A tryptophan sits among the aromatic side chains of a site on the PpiC domain-containing protein from a Planctomycetota bacterium. Around these rings lie proline-bearing loops, an arginine and a few acidic residues. The binder is a helical miniprotein of 64 residues, altered one mutation at a time, each made on the best design so far. Its complexes with the target are models, and every binding outcome is predicted from them rather than measured.

Target sequence: MKRIACSVLASLSLLSACGNDATTTPAVAPANPAAAPAESPEPPANADMDAAVKVLMAKPEQAVEKIEMQHILIAFQGAPRMSGITRSKDEAKALAQTVYAEAMGGGDFDALVKQYTNDSAPGIYPVTKAGRTEWVKGFGDVGFRLKVGEIGVSPWDATASPFGWHIIKRLK

Starting binder sequence: LAEEIAKKYIYGPAVMARAFIEAGLEDELRELVKQDFYRPIFRYVAENTPNEYLRAILRSFLSE

Backbone model:
Amino acid sequence: MKRIACSVLASLSLLSACGNDATTTPAVAPANPAAAPAESPEPPANADMDAAVKVLMAKPEQAVEKIEMQHILIAFQGAPRMSGITRSKDEAKALAQTVYAEAMGGGDFDALVKQYTNDSAPGIYPVTKAGRTEWVKGFGDVGFRLKVGEIGVSPWDATASPFGWHIIKRLK
Amino acid sequence: LAEEIAKKYIYGPAVMARAFIEAGLEDELRELVKQDFYRPIFRYVAENTPNEYLRAILRSFLSE
């Protein structure tokens, strides 16, 4: 019997003080990405993910022996180890664009990882130049082109990023 | 065991392949390499690993 569910709803009845009880409180993350357009020096129009990928891949790699990067994985249905994912590849691309724009707009990257990643939080990975081939190709291809603090994307690719879109921030 | 290795090293496919071999799970690695999802990943490893043994075994499985 669902008496416990009724008790929980009763303790949430403070929400019904607004005149509706079974309220989703849609205070609603989607209606309120106010943080995305605030304070960022990078304009949202320049936060086009596909354009940014082309720009980054035209840059030379940094002359560094070791990097540390944090990623948000936006996966899609059918990727191994990504159980419970119902979005299509096209939907994953669209979501990745949204999350990339939020990150470029000054969003807290650690919070974005916790909110969106289909991988584990905090999603931090060390990669060395010598050990680069131990990792999927996209980690090094993006990570070694980023300056510290920069954000890039490894877009879905069967070899480089087979699990989906990786939104990557270089930490070190 | 095989699933745990694959999950643990999902972004480190060269490490994953070596872990399969070290655990005596070469047949499971062969079956993994046959999957459409993993074939291009392990092709990349075979083409780029400095480990001659790993390169040879992956090339063998990829040619099946």

In the starting model, a binder loop carrying Ile10 and Tyr11 meets the target's aromatic residues, and helix 2 runs past target Glu134. Binder Phe37 and the adjoining helix 4 cover the target loops that hold Pro80 and Pro162.

The first mutation, F37T, replaces a binder loop phenylalanine that rests against target Pro80, Pro162 and Phe163. For this variant, the predicted strength of binding shrinks sharply. Threonine reaches only Pro80, and although binder Tyr11 gains a hydrogen bond to target Asp119, that apparently cannot repay the loss of a ring spanning both target loops. Phe37 stays.

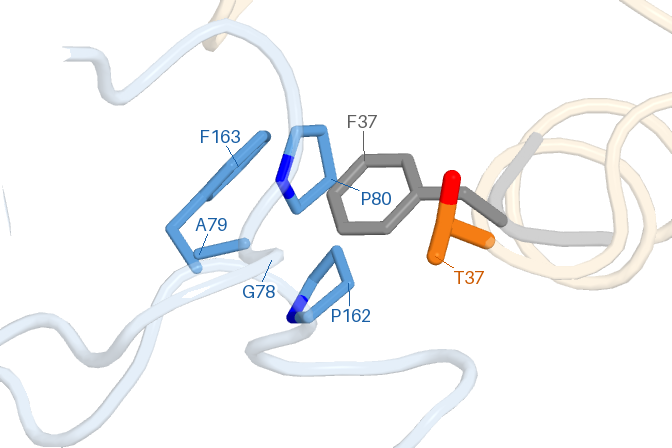
F37T beside target Pro80, Pro162 and Phe163, with the old side chain in gray, the new one in orange and target residues in blue. Only one of the repeated predictions is pictured each time, with dashes for its possible hydrogen bonds; a bond that most other predictions lack is treated as absent in the text.

In helix 4, I41F puts an aromatic ring in place of an isoleucine that touches target Pro162. Computed affinity for the target worsens greatly. The variant has no reliable modeled position, so contacts cannot explain the result, though the ring may be too bulky for the space. The starting design stands.

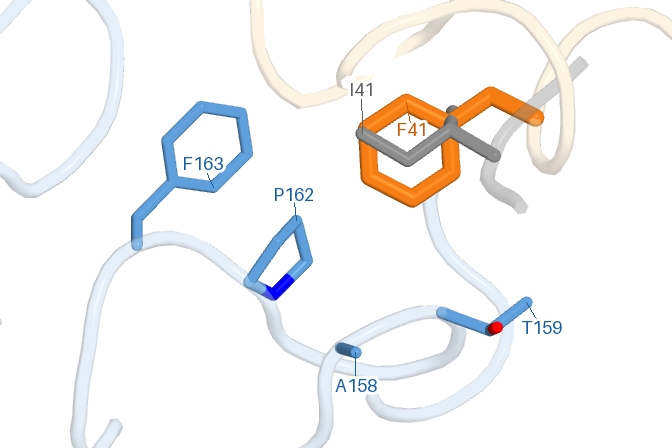
I41F near target Ala158, Thr159, Pro162 and Phe163.

I10R exchanges the loop isoleucine lying against target Arg81 and Phe163 for arginine. The prediction is a far better binder than the best design so far. Arg10 keeps the Phe163 contact, meets target Met82, donates a hydrogen bond to the backbone of Arg81 and forms a salt bridge with target Asp119, to which binder Tyr11 now also hydrogen bonds. Arginine probably suits this spot because its stem can cover nonpolar surface while its charged tip reaches polar partners. The mutation is carried forward.

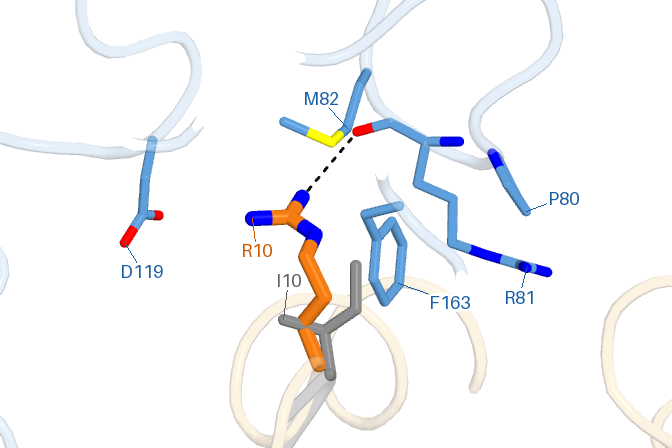
I10R among target Arg81, Met82, Asp119 and Phe163.

A6V enlarges a helix 1 alanine that touches target Arg81. For the A6V variant, the modeled strength of binding shrinks. Valine still meets Arg81, but binder Arg10 loses its salt bridge to Asp119 and binder Tyr38 its hydrogen bond to Arg81. The branched side chain may push these polar partners out of alignment, and alanine is retained.

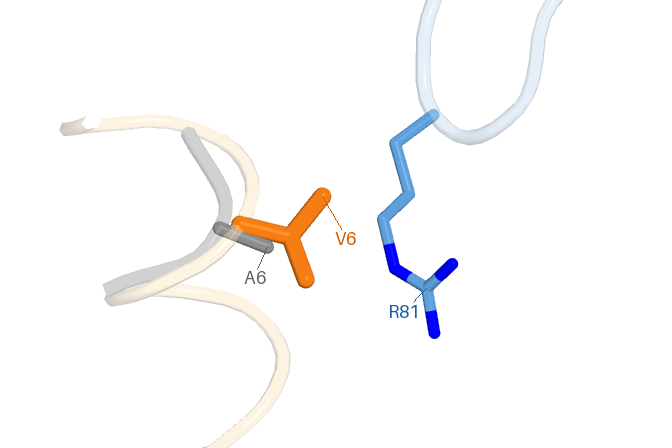
A6V next to target Arg81.

A turn earlier in the same helix, E3Y replaces a glutamate that lies along target Arg81 and forms a salt bridge with it. Predicted affinity worsens by a wide margin. Tyrosine keeps the contact but cannot pair charges, which is a likely cause of the decline. Binder Lys7 also parts from Arg81, and binder Ala14 loses its backbone hydrogen bond with target Glu134. Glu3 stays.

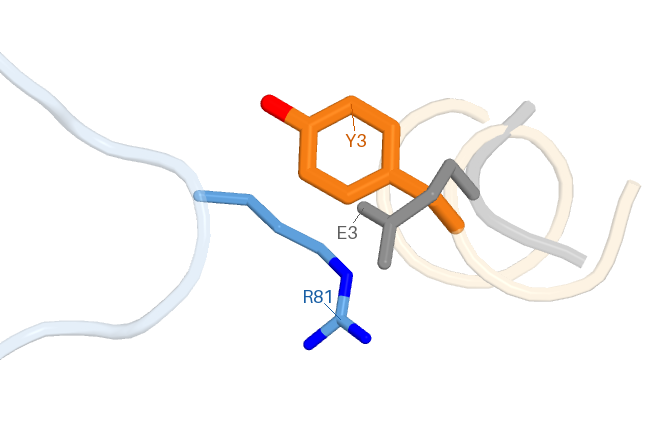
E3Y with target Arg81.

K7E reverses the charge of the helix 1 lysine that also rests against target Arg81. This is expected to be a poorer binder than the best design so far, and it is set aside. The glutamate only grazes Arg81 and forms no salt bridge. Opposite charges help most when geometry brings them together, and here the longer lysine may simply offer better packing.

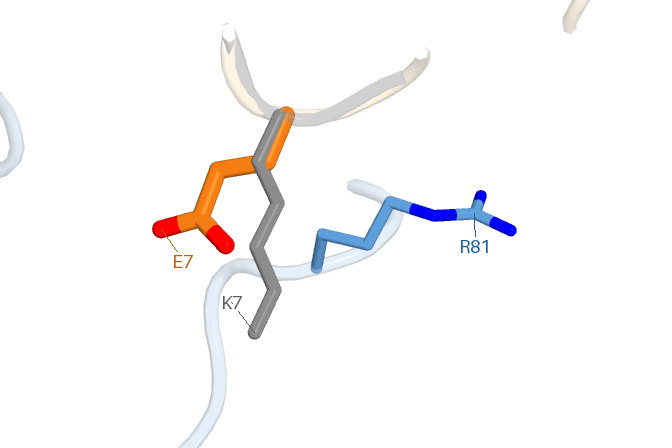
K7E alongside target Arg81.

Y11E substitutes glutamate for the loop tyrosine, which lies among target His71, Asp119, Tyr125, Phe139, Phe163 and His166, hydrogen bonds to Asp119 and pairs its backbone with that of target Val136. The computed strength of binding shrinks drastically. No dependable arrangement of the complex emerges. A largely aromatic pocket plausibly needs a ring to fill it, and a carboxylate would also face the like charge of Asp119. Tyrosine is kept.

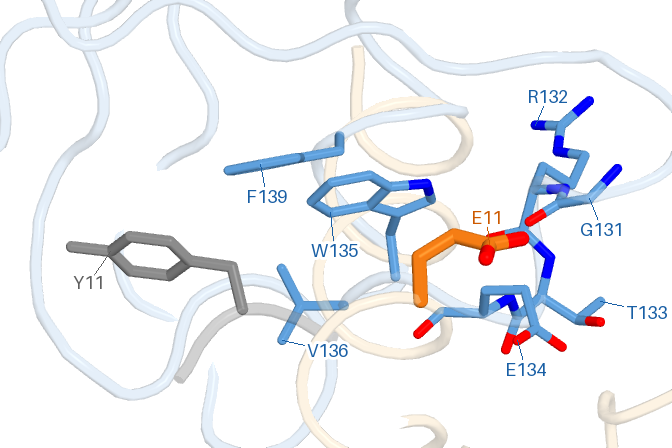
Y11E laid onto the earlier design's pose, near target Glu134, Trp135, Val136 and Phe139.

P50T changes a binder loop proline that just brushes target Thr133. Predicted affinity for the target is about maintained. Threonine makes no lasting contact with the target, suggesting that this peripheral position contributes little with either residue. The mutation is not adopted.

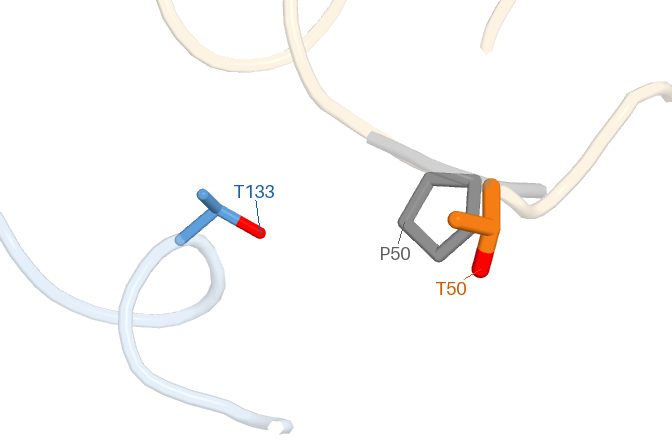
P50T near target Thr133.

I41E places a charge where the helix 4 isoleucine meets target Pro162. The prediction is a far poorer binder than the best design so far, and the model cannot place it with confidence. Burying a carboxylate against proline is probably costly. Together with I41F, this suggests a need for a nonpolar side chain of moderate size, and Ile41 remains.

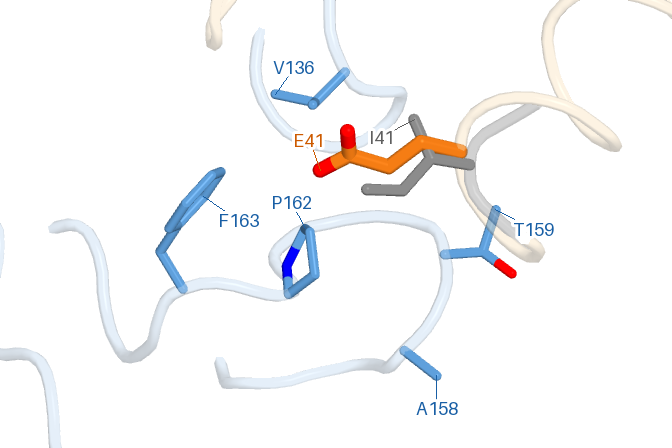
I41E superimposed on the earlier design's pose, with target Val136, Thr159, Pro162 and Phe163.

F37L offers an aliphatic side chain in place of the ring that contacts target Pro80, Pro162 and Phe163. For this variant, the expected strength of binding shrinks steeply. Its position on the target is uncertain, but hydrophobicity alone seems insufficient. Flat aromatic faces stack well against proline rings, a fit that leucine may be unable to reproduce. The variant is dropped.

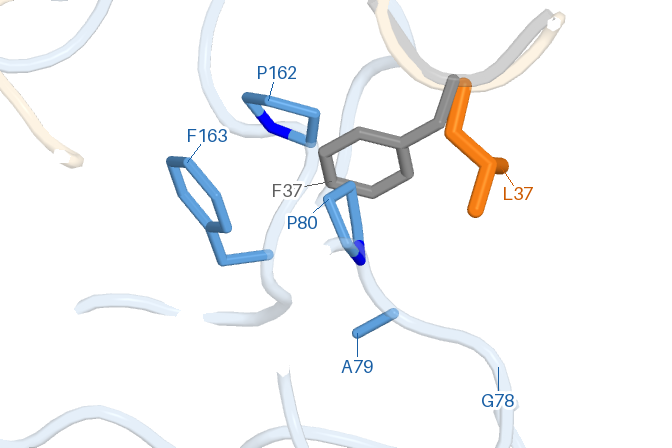
F37L beside target Pro80, Pro162 and Phe163.

F37Y adds a hydroxyl to that same ring between target Pro80, Pro162 and Phe163. Modeled affinity worsens severely, and there is no trustworthy complex to inspect. The hydroxyl may lack room or a hydrogen bonding partner. With threonine and leucine also disfavored, the site appears to select both the shape and the nonpolar edge of phenylalanine, which is retained.

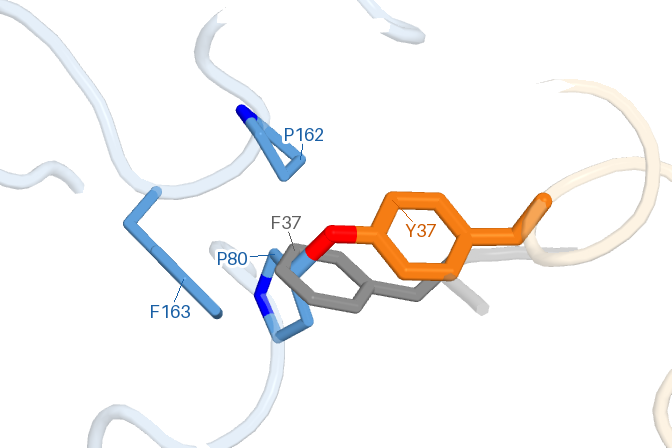
F37Y with target Pro80, Pro162 and Phe163.

G12K gives a side chain to a loop glycine that scarcely reaches target Glu134 and Trp135. The variant is predicted to be a better binder than the best design so far. Lysine lies against both residues and forms a salt bridge with Glu134. The gain probably comes from a long, flexible chain covering the tryptophan, with a positive charge that suits the acidic neighbor. Lys12 is carried forward with Arg10.

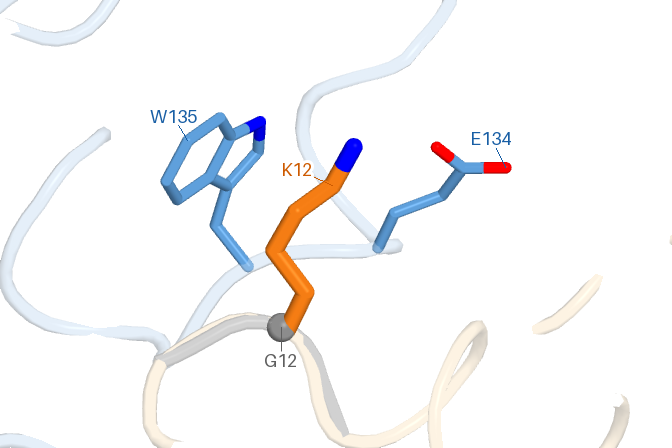
G12K next to target Glu134 and Trp135.

Y38L replaces a helix 4 tyrosine that rests on target Pro80 and hydrogen bonds to Arg81. The predicted strength of binding shrinks greatly. Leucine keeps the Pro80 contact but cannot make the hydrogen bond. Binder Arg10 and Ala14 also lose their hydrogen bonds to the target backbone, and binder Phe37 leaves Pro162. The tyrosine, which stays, seems to help seat the whole interface.

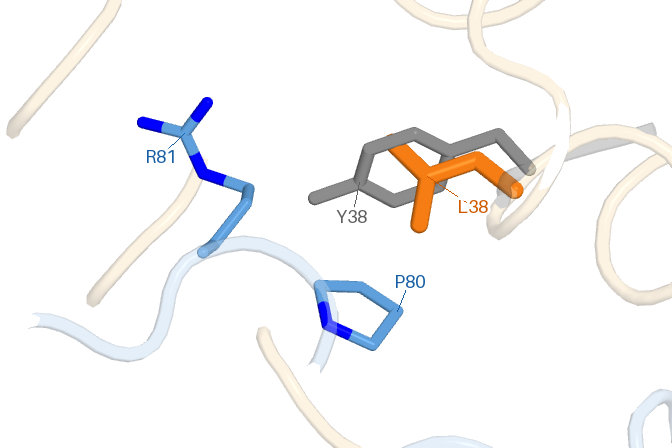
Y38L beside target Pro80 and Arg81.

V15A trims a helix 2 valine in contact with target Glu134. Computed affinity is essentially maintained. Alanine hardly reaches Glu134, and the salt bridge from binder Lys12 to that residue disappears, so neither interaction appears decisive. The design keeps valine.

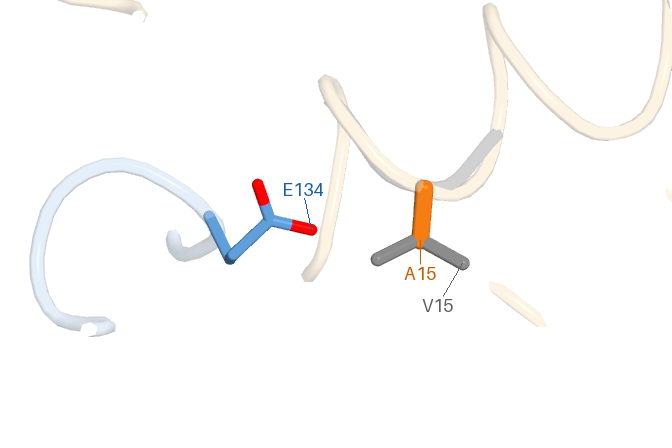
V15A near target Glu134.

R10L puts leucine in place of the arginine that touches target Met82 and Phe163, bonds to the Arg81 backbone and pairs with Asp119. A poorer binder than the best design so far is predicted. Leucine contacts Arg81 and Phe163, just as the original isoleucine does. Both nonpolar residues trail arginine, supporting the inference that its polar tip supplies the advantage. Arg10 remains.

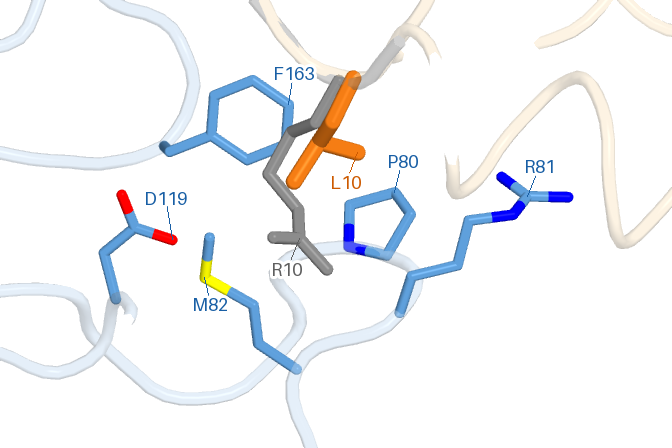
R10L among target Arg81, Met82, Asp119 and Phe163.

K12R swaps one positive residue for another where lysine lies against target Trp135 and forms a salt bridge with Glu134. For this variant, the modeled strength of binding persists. Arginine contacts only Trp135, another sign that covering the tryptophan with a long cationic chain may matter more than a particular ion pair. Lysine is retained.

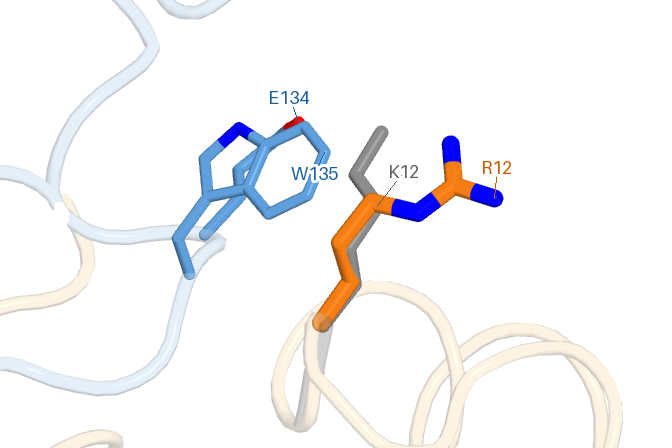
K12R with target Glu134 and Trp135.

Y11L sets leucine in the place of the tyrosine that occupies the target's aromatic pocket, touching Trp135 and hydrogen bonding to Asp119. Predicted affinity worsens dramatically, and the binder finds no well-defined position. Since a nonpolar replacement fails as the charged one does, the pocket probably requires the ring, its hydroxyl or both; these variants do not separate the two. Tyr11 stays.

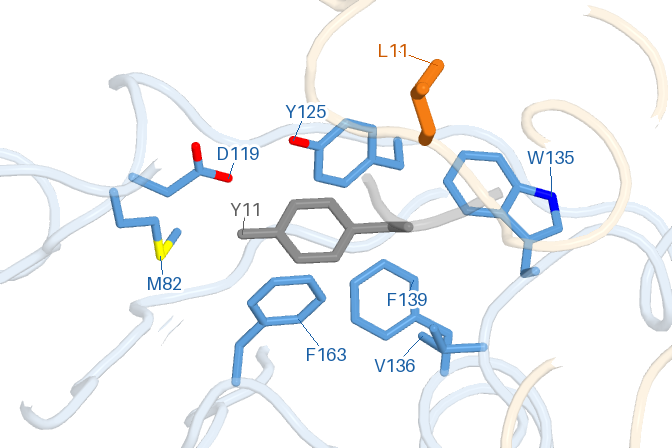
Y11L laid onto the earlier design's pose, among target Asp119, Tyr125, Trp135, Phe139 and Phe163.

K12F brings an aromatic ring to the lysine's place against target Glu134 and Trp135. This is expected to be a far poorer binder than the best design so far. Phenylalanine contacts target Tyr125 and Trp135 but leaves Glu134, while binder Tyr11 loses touch with Trp135 and binder Ala14 loses its backbone bond to Glu134. The rigid ring seems to gain its contacts at its neighbors' expense, and it is not kept.

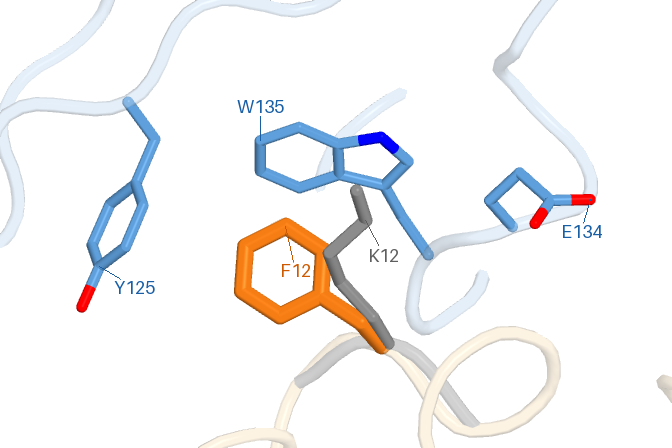
K12F beside target Tyr125, Glu134 and Trp135.

P13V replaces the proline at the start of helix 2, which sits against target Trp135 and Val136. The computed strength of binding shrinks sharply. The model yields no convincing placement, leaving the cause open. Proline may both fit the tryptophan ring and restrain the backbone next to the binder's Tyr11 loop, and it remains in place.

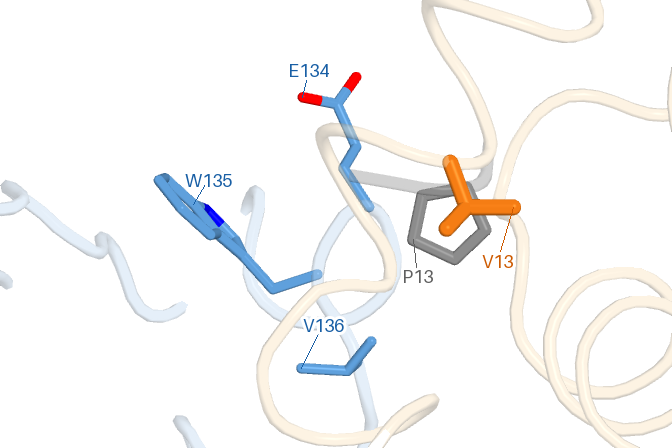
P13V superimposed on the earlier design's pose, near target Glu134, Trp135 and Val136.

The best design overall carries I10R and G12K. It is predicted to bind far better than the starting design, and its interface is modeled with confidence.

Final binder sequence: LAEEIAKKYRYKPAVMARAFIEAGLEDELRELVKQDFYRPIFRYVAENTPNEYLRAILRSFLSE

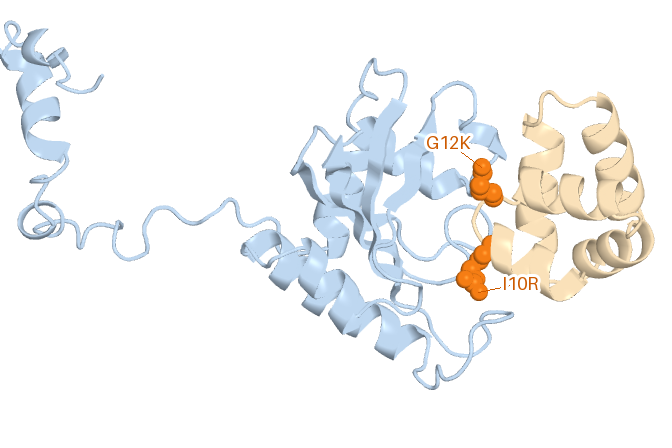
The whole final complex, with the target in pale blue, the binder in pale orange and the side chains introduced by I10R and G12K as orange spheres.

The predictions favor a binder whose residues 10 to 13 fit closely in and around the target's aromatic pocket. They call for arginine at 10 to reach target Asp119 and the Arg81 backbone, tyrosine at 11 to fill the pocket, lysine or arginine at 12 to lie along target Trp135, and proline at 13 beside it. Over the target's proline-bearing loops, they favor phenylalanine at 37, a hydrogen bonding tyrosine at 38 and a medium-sized aliphatic residue, isoleucine, at 41. Facing target Arg81, helix 1 does best with an acidic Glu3, a small Ala6 and a long Lys7.

Binder positions 15 and 50 tolerate the mutations tried. Elsewhere, the predictions argue against removing the rings at 11, 37 and 38, adding a hydroxyl at 37, introducing rings at 3, 12 or 41, and placing acids at 7, 11 or 41. They reward long, positively charged side chains at the pocket's rim that add contacts while leaving the aromatic anchors seated.